# Side-chain requirements of a minibinder against a MYM-type domain-containing protein

A surface that mixes carboxylates, exposed leucines and open stretches of backbone poses a chemical problem: a binder must cover the nonpolar groups while compensating the polar ones for the water they lose. The site examined here, on a MYM-type domain-containing protein from Ligilactobacillus salivarius, presented this mixture mostly on loops.

Target sequence: MMVEKNKFCKNCGKEIVNKYYYLDEDLLDKEKVFCSINCLFRNMLKTGKIEEITVKDYCKDGLSAICKSCNKEYFASDNELRKNKKLIVDRNGNEFCNADCCIDYYINTDEIILGRI

Starting minibinder, 92 residues: SAEEERAATEAVERLVRQLLAMRKRIAEIELKQNRRQATPEQVAELRRAFGELMGAQAGEVAELARRFPEHELLQQMLGLREKLRRRMGEVQ

Computed backbone of the complex, before any changes:
């Protein structure tokens, strides 16, 4: 007799009682579920699905980065403040200004899925 | 039966893995298009591969849907197939 109703957030360990979030690519991983988008985002950082990297380090050799969500562009030649800003980059090479832009993109493209118990 | 449901789940999981692999290929081409690095040949090959996968799965998907209409993972897979069809239609 299997009890399929007990889910726990992979990031914080709290029991999930109503709604949860998961990545579309992890549809088959029943343990990789999260109680909140914040917990999902933190897990993405922890597992290396996304990384934080400064404009300076990412845009070496004259390359630019373009936020996939808001289209803001970044260059290695930017002033000191901007080149020390941390971008979010995922494993597919999508680049984001910050966590909000990353999350917005993943929601709007149905990469983050809402599940209900 | 529990044995039939388990076998259905395993079949659906295999089909989903194929769809997730295709999803990754679509995303790679989308990235290349955004950087103006995708060639017409690459897009055509993606469309051909996608059509081949959809066609290859069609019979088994229809049979599973007929036999197990309330199977949760199967319903999620059907949604994923439709999402990928829509996404593929947006690739130029």
């Amino acid at each position: 007799m299997m009890v399929e109703k007990n889910k726990f957030c992979k990031n914080c360990g709290k029991e999930i009682v109503n709604k949860y979030y998961y990545l579309d690519e992890d549809l088959l991983d029943k343990e990789k579920v999260f109680c909140s988008i914040n917990c999902l985002f933190r897990n993405m950082l922890k597992t290396g699905k996304i990384e934080e990297i400064t404009v300076k380090d990412y845009c070496k050799d004259g390359l630019s980065a373009i936020c996939k969500s808001c289209n803001k562009e970044y260059f290695a030649s930017d002033n000191e403040l901007r080149k020390n800003k941390k971008l979010i980059v995922d494993r597919n090479g999508n680049e984001f200004c910050n966590a909000d832009c990353c999350i917005d993109y993943y929601i709007n493209t149905d990469e983050i899925i809402l599940g209900r118990i | 039966s529990a044995e039939e449901e388990r076998a259905a789940t395993e079949a659906v999981e295999r089909l989903v893995r194929q769809l997730l692999a295709m999803r990754k290929r679509i995303a790679e081409i989308e990235l290349k298009q955004n950087r103006r690095q995708a060639t017409p040949e690459q897009v055509a090959e993606l469309r051909r591969a996608f059509g081949e996968l959809m066609g290859a799965q069609a019979g088994e998907v229809a049979e599973l849907a007929r036999r197990f209409p309330e199977h949760e993972l199967l319903q999620q897979m059907l949604g994923l197939r439709e999402k990928l069809r829509r996404r593929m239609g947006e690739v130029q």

All structures and outcomes were computed, and none was tested experimentally. Each trial made substitutions in the best design so far and was compared with it. Substitutions always refer to the binder.

## Trial 1: V16W and L31Y

Once V16W and L31Y were introduced, the predicted interaction weakened. On binder helix 1, Val16 had rested against target Leu28, whereas tryptophan lay against target Asp24 and Leu27. Tyrosine kept the leucine's contact with target Gly93. Binder Arg35 gained contacts, but binder Arg23 lost its salt bridge to target Glu111, suggesting that the added bulk shifted the fit. Neither substitution was kept.

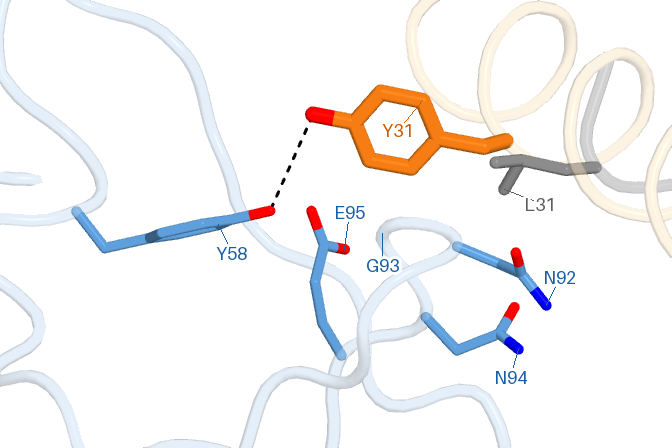
L31Y is shown near target Tyr58, Asn92 and Gly93, with the old side chain gray, the new one orange and target residues blue. Here and below, any dashes link polar atoms that lie close in one sampled model; the text follows the consensus of the predictions, so the two can differ.

## Trial 2: V16D and L80N

V16D with L80N sharply reduced predicted target engagement, and the pair was dropped. No reliable bound arrangement emerged. Binder Leu80, on helix 3, had only grazed target Asp24, while binder Val16 had covered target Leu28. Placing a carboxylate against that leucine was a plausible cost.

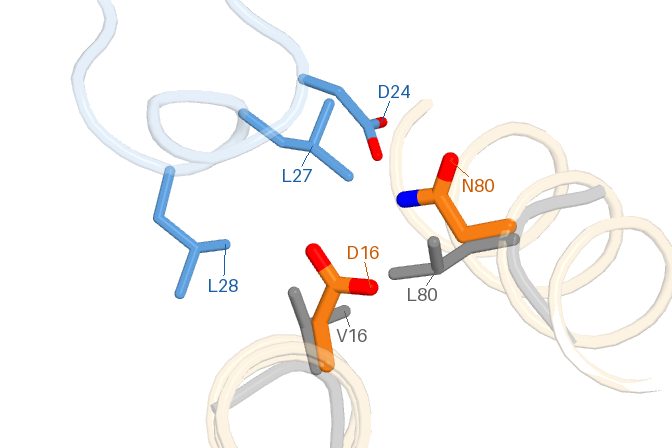
V16D and L80N are overlaid on the earlier pose beside target Asp24, Leu27 and Leu28.

## Trial 3: L20K and R23N

With L20K and R23N in place, predicted binding fell steeply. The variant could not be placed with confidence and was discarded. Both original helix 1 residues had lain against target Glu25, and the arginine had formed salt bridges with target Asp24, Glu25 and Glu111. Short, neutral asparagine probably could not serve this acidic cluster.

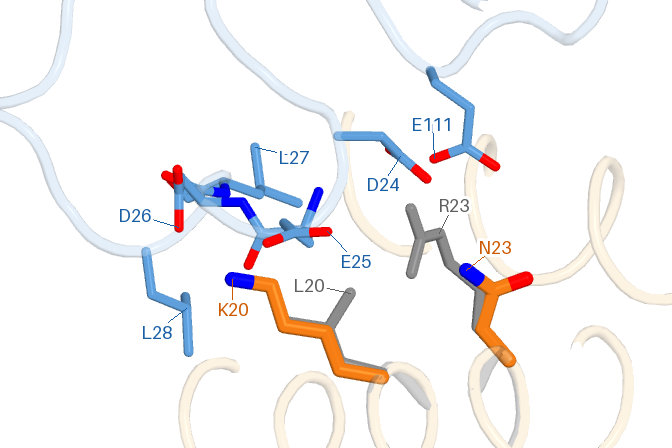
L20K and R23N are overlaid on the earlier pose near target Asp24, Glu25 and Glu111.

## Trial 4: L20Q and L31F

With L20Q and L31F, the binder was predicted to hold the target less firmly. Glutamine exchanged leucine's packing against target Glu25 for a hydrogen bond to its backbone, and phenylalanine touched target Asn92 as well as Gly93. These contacts did not clearly explain the decline, and both leucines stayed.

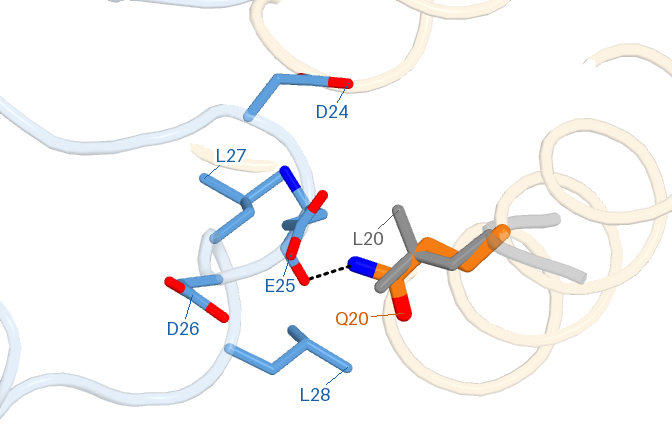
L20Q is shown beside target Asp24, Glu25 and Leu28.

## Trial 5: A27T and L73K

With A27T and L73K, the binder was expected to bind far less avidly, and neither was kept. No dependable complex was obtained. Binder Leu73, on helix 3, had covered target Leu27 and Leu28, a nonpolar patch likely to disfavor a charge. Threonine may also have crowded target Asn92, which binder Ala27 had only brushed.

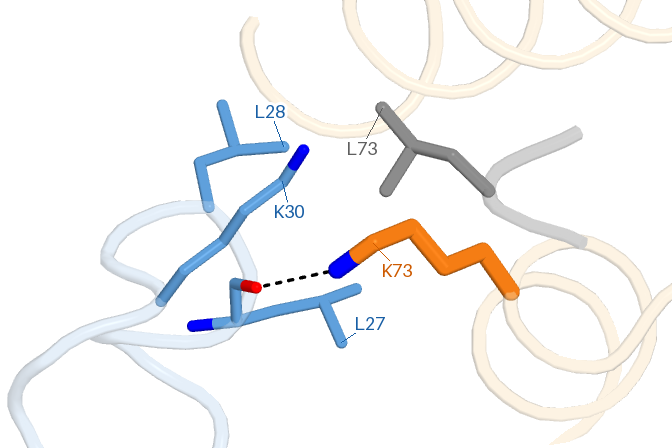
L73K is shown with target Leu27, Leu28 and Lys30.

## Trial 6: A44R and Q76K

Once A44R and Q76K were introduced, the predicted interaction persisted essentially unaltered. Binder position 44, on helix 2, made no lasting target contact with either side chain. At binder position 76, lysine lay against target Leu27 as glutamine had, presumably because both offer a run of methylene groups. The starting design was retained.

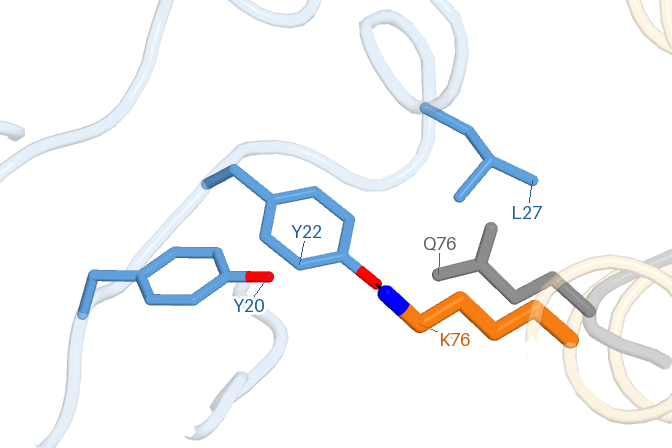
Q76K is shown with target Tyr20, Tyr22 and Leu27.

## Trial 7: R35Y and Q76T

R35Y with Q76T reduced computed engagement relative to the best design so far. Binder Arg35, at the end of helix 1, had paired with target Glu95 and hydrogen-bonded to the backbone of target Gly93; tyrosine merely skimmed target Tyr58. Threonine preserved the contact with target Leu27, making the lost arginine the likelier cause. Both were set aside.

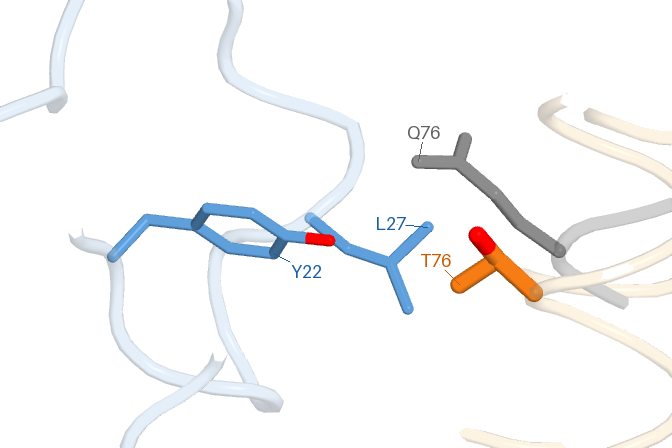
Q76T is shown with target Tyr22 and Leu27.

## Trial 8: L20R and R35V

With L20R and R35V in place, modelled binding dropped greatly, and the pair was rejected. The bound position was uncertain. Valine could not reproduce the polar bonds of binder Arg35, and any attraction between the new arginine and target Glu25, formerly contacted by leucine, apparently did not compensate.

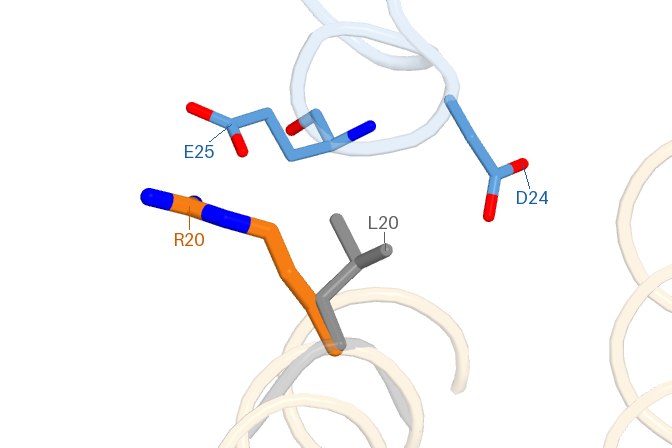
L20R is overlaid on the earlier pose beside target Asp24 and Glu25.

## Trial 9: V16I and N34E

With V16I and N34E, the binder was predicted to hold the target much less firmly. The variant lacked a trustworthy placement and was dropped. Isoleucine added only a methylene at the contact with target Leu28, and glutamate replaced an asparagine that lightly touched target Lys68. The earlier contacts did not explain so large a loss.

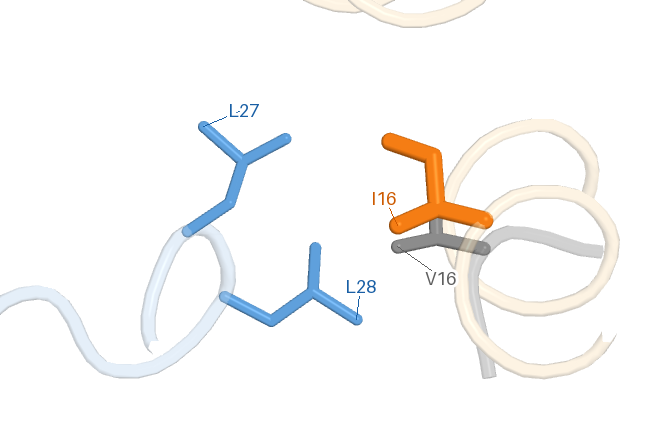
V16I is shown with target Leu27 and Leu28.

## Trial 10: R23N and Q76Y

With R23N and Q76Y, the binder was expected to bind much less avidly, so neither was carried forward. No convincing complex emerged. Asparagine again removed the charge facing the target's acidic cluster, although a rigid ring replacing glutamine beside target Leu27 may have added to the cost.

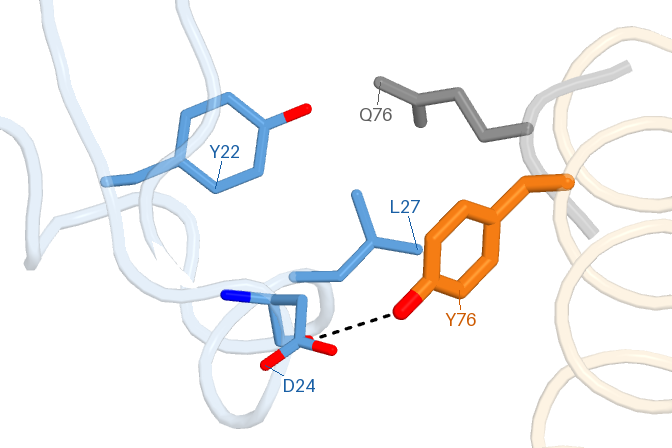
Q76Y is shown with target Tyr22, Asp24 and Leu27.

## Trial 11: R35H and L80G

Once R35H and L80G were introduced, the modelled interaction weakened. Neither new residue kept a steady target contact. Histidine, shorter than arginine and mostly neutral, probably could not reach target Gly93 and Glu95. Glycine gave up only a marginal contact with target Asp24, but may have loosened helix 3. Both were discarded.

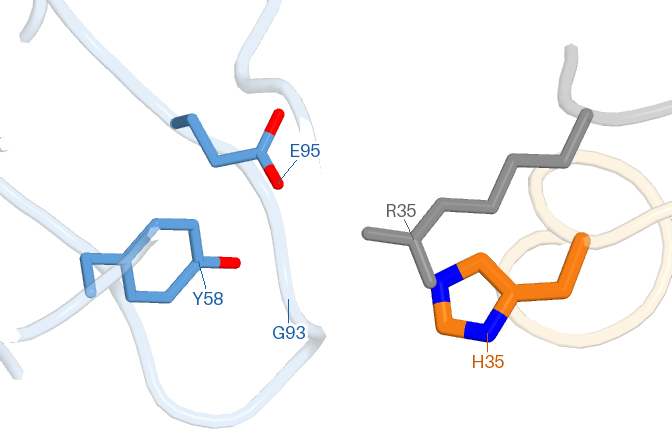
R35H is shown with target Tyr58, Gly93 and Glu95.

## Trial 12: R23N and K83Y

R23N with K83Y greatly reduced predicted engagement, leaving the starting design in place. The variant had no well-defined bound position. Binder Lys83, on helix 3, had formed a salt bridge with target Asp24 and a hydrogen bond to the backbone of target Asp110. Removing it together with binder Arg23 probably left the acidic cluster poorly compensated.

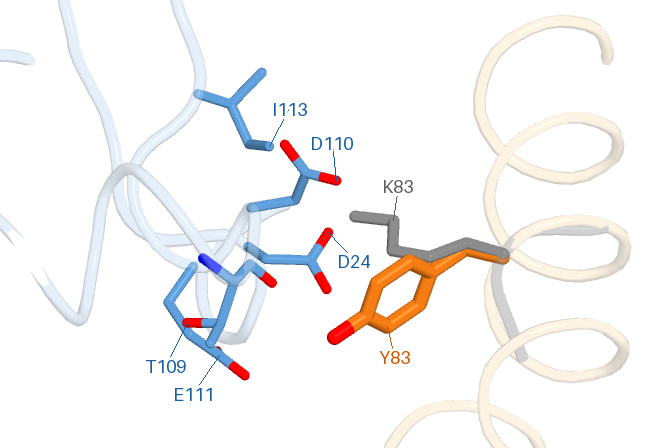
K83Y is overlaid on the earlier pose near target Asp24, Asp110 and Glu111.

## Trial 13: R23K and A27G

With R23K and A27G in place, predicted binding rose substantially, and this became the best design so far. Binder Lys23 kept the salt bridges to target Asp24 and Glu111 but not Glu25, while binder Lys83 gained one to target Glu111. Glycine, like alanine, only brushed target Asn92. Losing the methyl group may have let helix 1 settle more favorably, but neither substitution was tested alone.

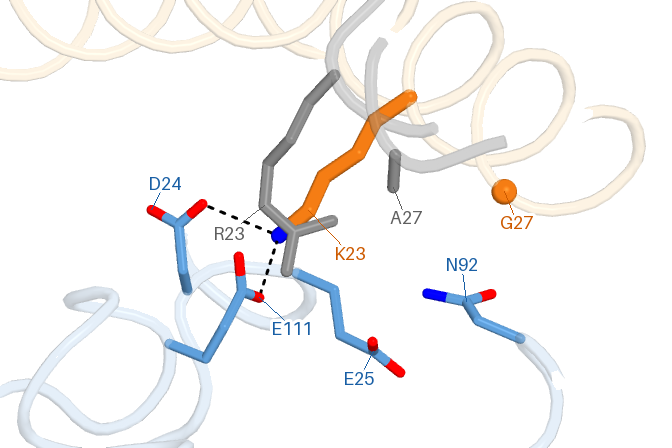
R23K and A27G are shown with target Asp24, Glu25, Asn92 and Glu111.

## Trial 14: L73E and L80K

With L73E and L80K, the modelled binder held the target less firmly, and neither was adopted. Glutamate abandoned the leucine's contacts with target Leu27 and Leu28, and binder Gln76 also left that patch. The new lysine paired with target Asp24, but binder Lys83 switched from that partner to target Asp110. The rearranged salt bridges apparently did not repay the lost nonpolar packing.

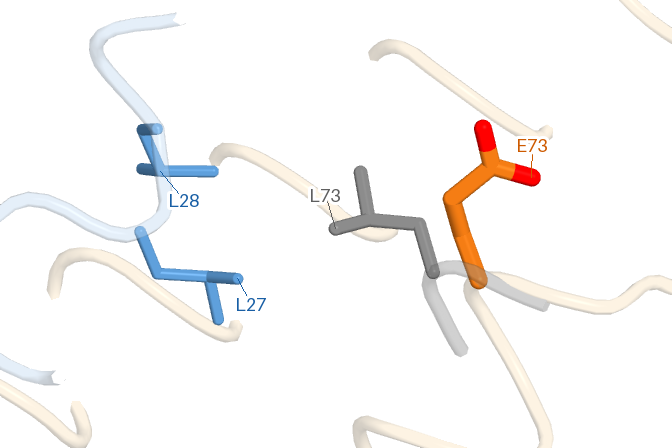
L73E is shown with target Leu27 and Leu28.

## Trial 15: K23R and R87L

With K23R and R87L, the binder was expected to bind more avidly, and both were carried forward. The restored arginine paired with target Glu111 but not Asp24, and leucine on helix 3 gave up a salt bridge to target Glu111. Elsewhere, binder Leu31 gained a backbone-to-backbone hydrogen bond with target Asn92, and binder Asn34 settled against target Gly93. Better seating on this loop may have outweighed the lost charge pairs.

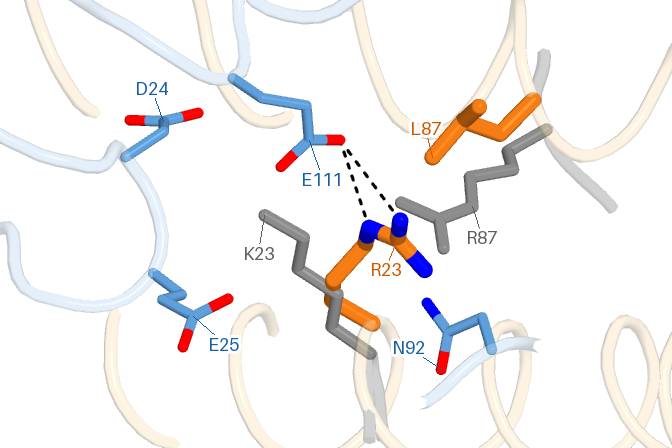
K23R and R87L are shown with target Asp24, Glu25, Asn92 and Glu111.

## Trial 16: E30R and L31E

Once E30R and L31E were introduced, the predicted interaction strengthened, and both helix 1 substitutions were kept. Binder Glu31 traded the leucine's contacts with target Asn92 for packing and a salt bridge with target Arg91. Binder Glu30 had hydrogen-bonded to target Asn92; arginine bonded to that residue's backbone and to target Asn94. Together, these polar contacts seemingly outweighed the arginine's proximity to positively charged target Lys68.

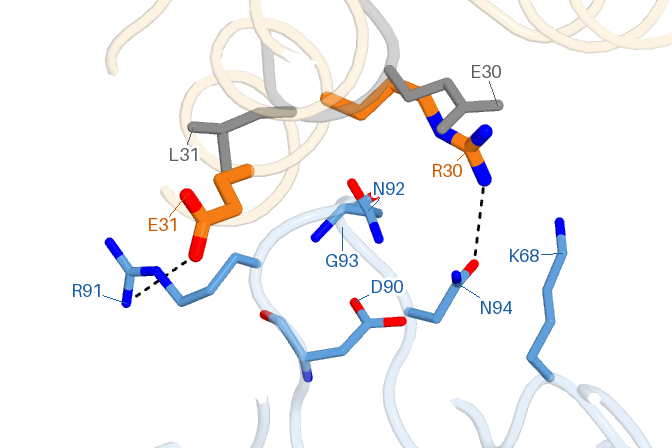
E30R and L31E are shown with target Lys68, Arg91, Asn92 and Asn94.

## Trial 17: R17E and R23E

R17E with R23E sharply reduced computed engagement, and the pair was rejected. Binder position 17 lay against target Leu28 with either side chain. Binder Glu23, however, replaced a salt bridge with a negative charge close to target Asp24 and Glu111, and binder Lys83 lost its hydrogen bonds to the target backbone. Repulsion was the likeliest explanation.

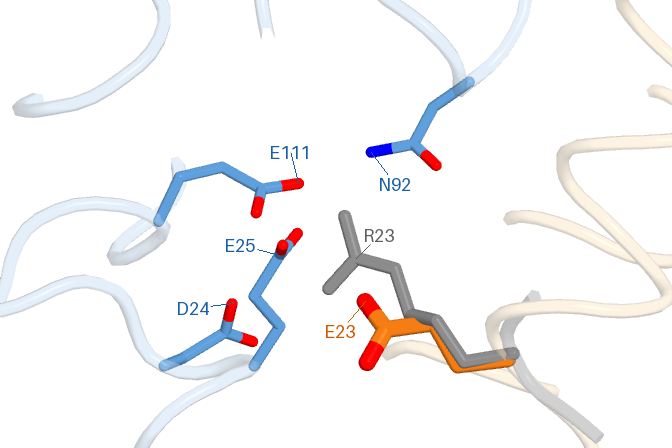
R23E is shown with target Asp24, Glu25 and Glu111.

## Trial 18: R23P and L80R

With R23P and L80R in place, predicted binding fell steeply, and neither was kept. Proline forfeited the salt bridge to target Glu111 and probably distorted helix 1. Binder Arg80 turned a marginal contact with target Asp24 into a salt bridge and a backbone hydrogen bond, but binder Leu20 and Leu73 lost contact with target Glu25 and Leu28, respectively.

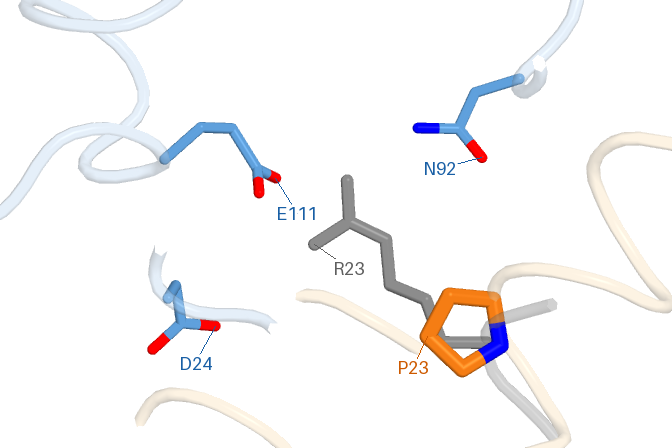
R23P is shown with target Asp24, Asn92 and Glu111.

## The resulting design and the site's preferences

The design from trial 16 was the best overall, with predicted binding far above that of the start. It differed by A27G, E30R, L31E and R87L, and its interface was modelled with confidence.

Final sequence: SAEEERAATEAVERLVRQLLAMRKRIGEIREKQNRRQATPEQVAELRRAFGELMGAQAGEVAELARRFPEHELLQQMLGLREKLRRLMGEVQ

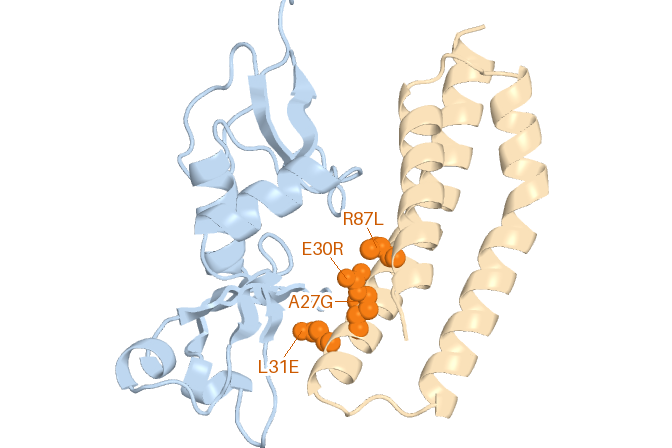
The final complex is shown with the target pale blue, the binder pale orange and side chains that differ from the start as orange spheres.

The predictions favored long, positive side chains facing target Asp24 and Glu111: arginine or lysine at binder position 23, supported by binder Lys83. Binder Arg87 was dispensable, so additional salt bridges did not guarantee improvement. Around target Glu25, Leu27 and Leu28, the preferred designs kept nonpolar binder Val16, Leu20 and Leu73, while binder position 76 accepted glutamine or lysine.

Along the target loop around Asn92, the predictions favored binder Gly27, a hydrogen-bond donor in binder Arg30, and binder Glu31 opposite target Arg91. Binder Asn34 and Arg35 supplied further hydrogen bonds, the latter finally to the backbone of target Tyr58.

They disfavored neutral or acidic residues at binder position 23, charge at 73, aromatic rings at 31, and the replacements tried at 16, 20, 35 and 80. Because every trial paired its substitutions, these preferences for individual positions remain inferences.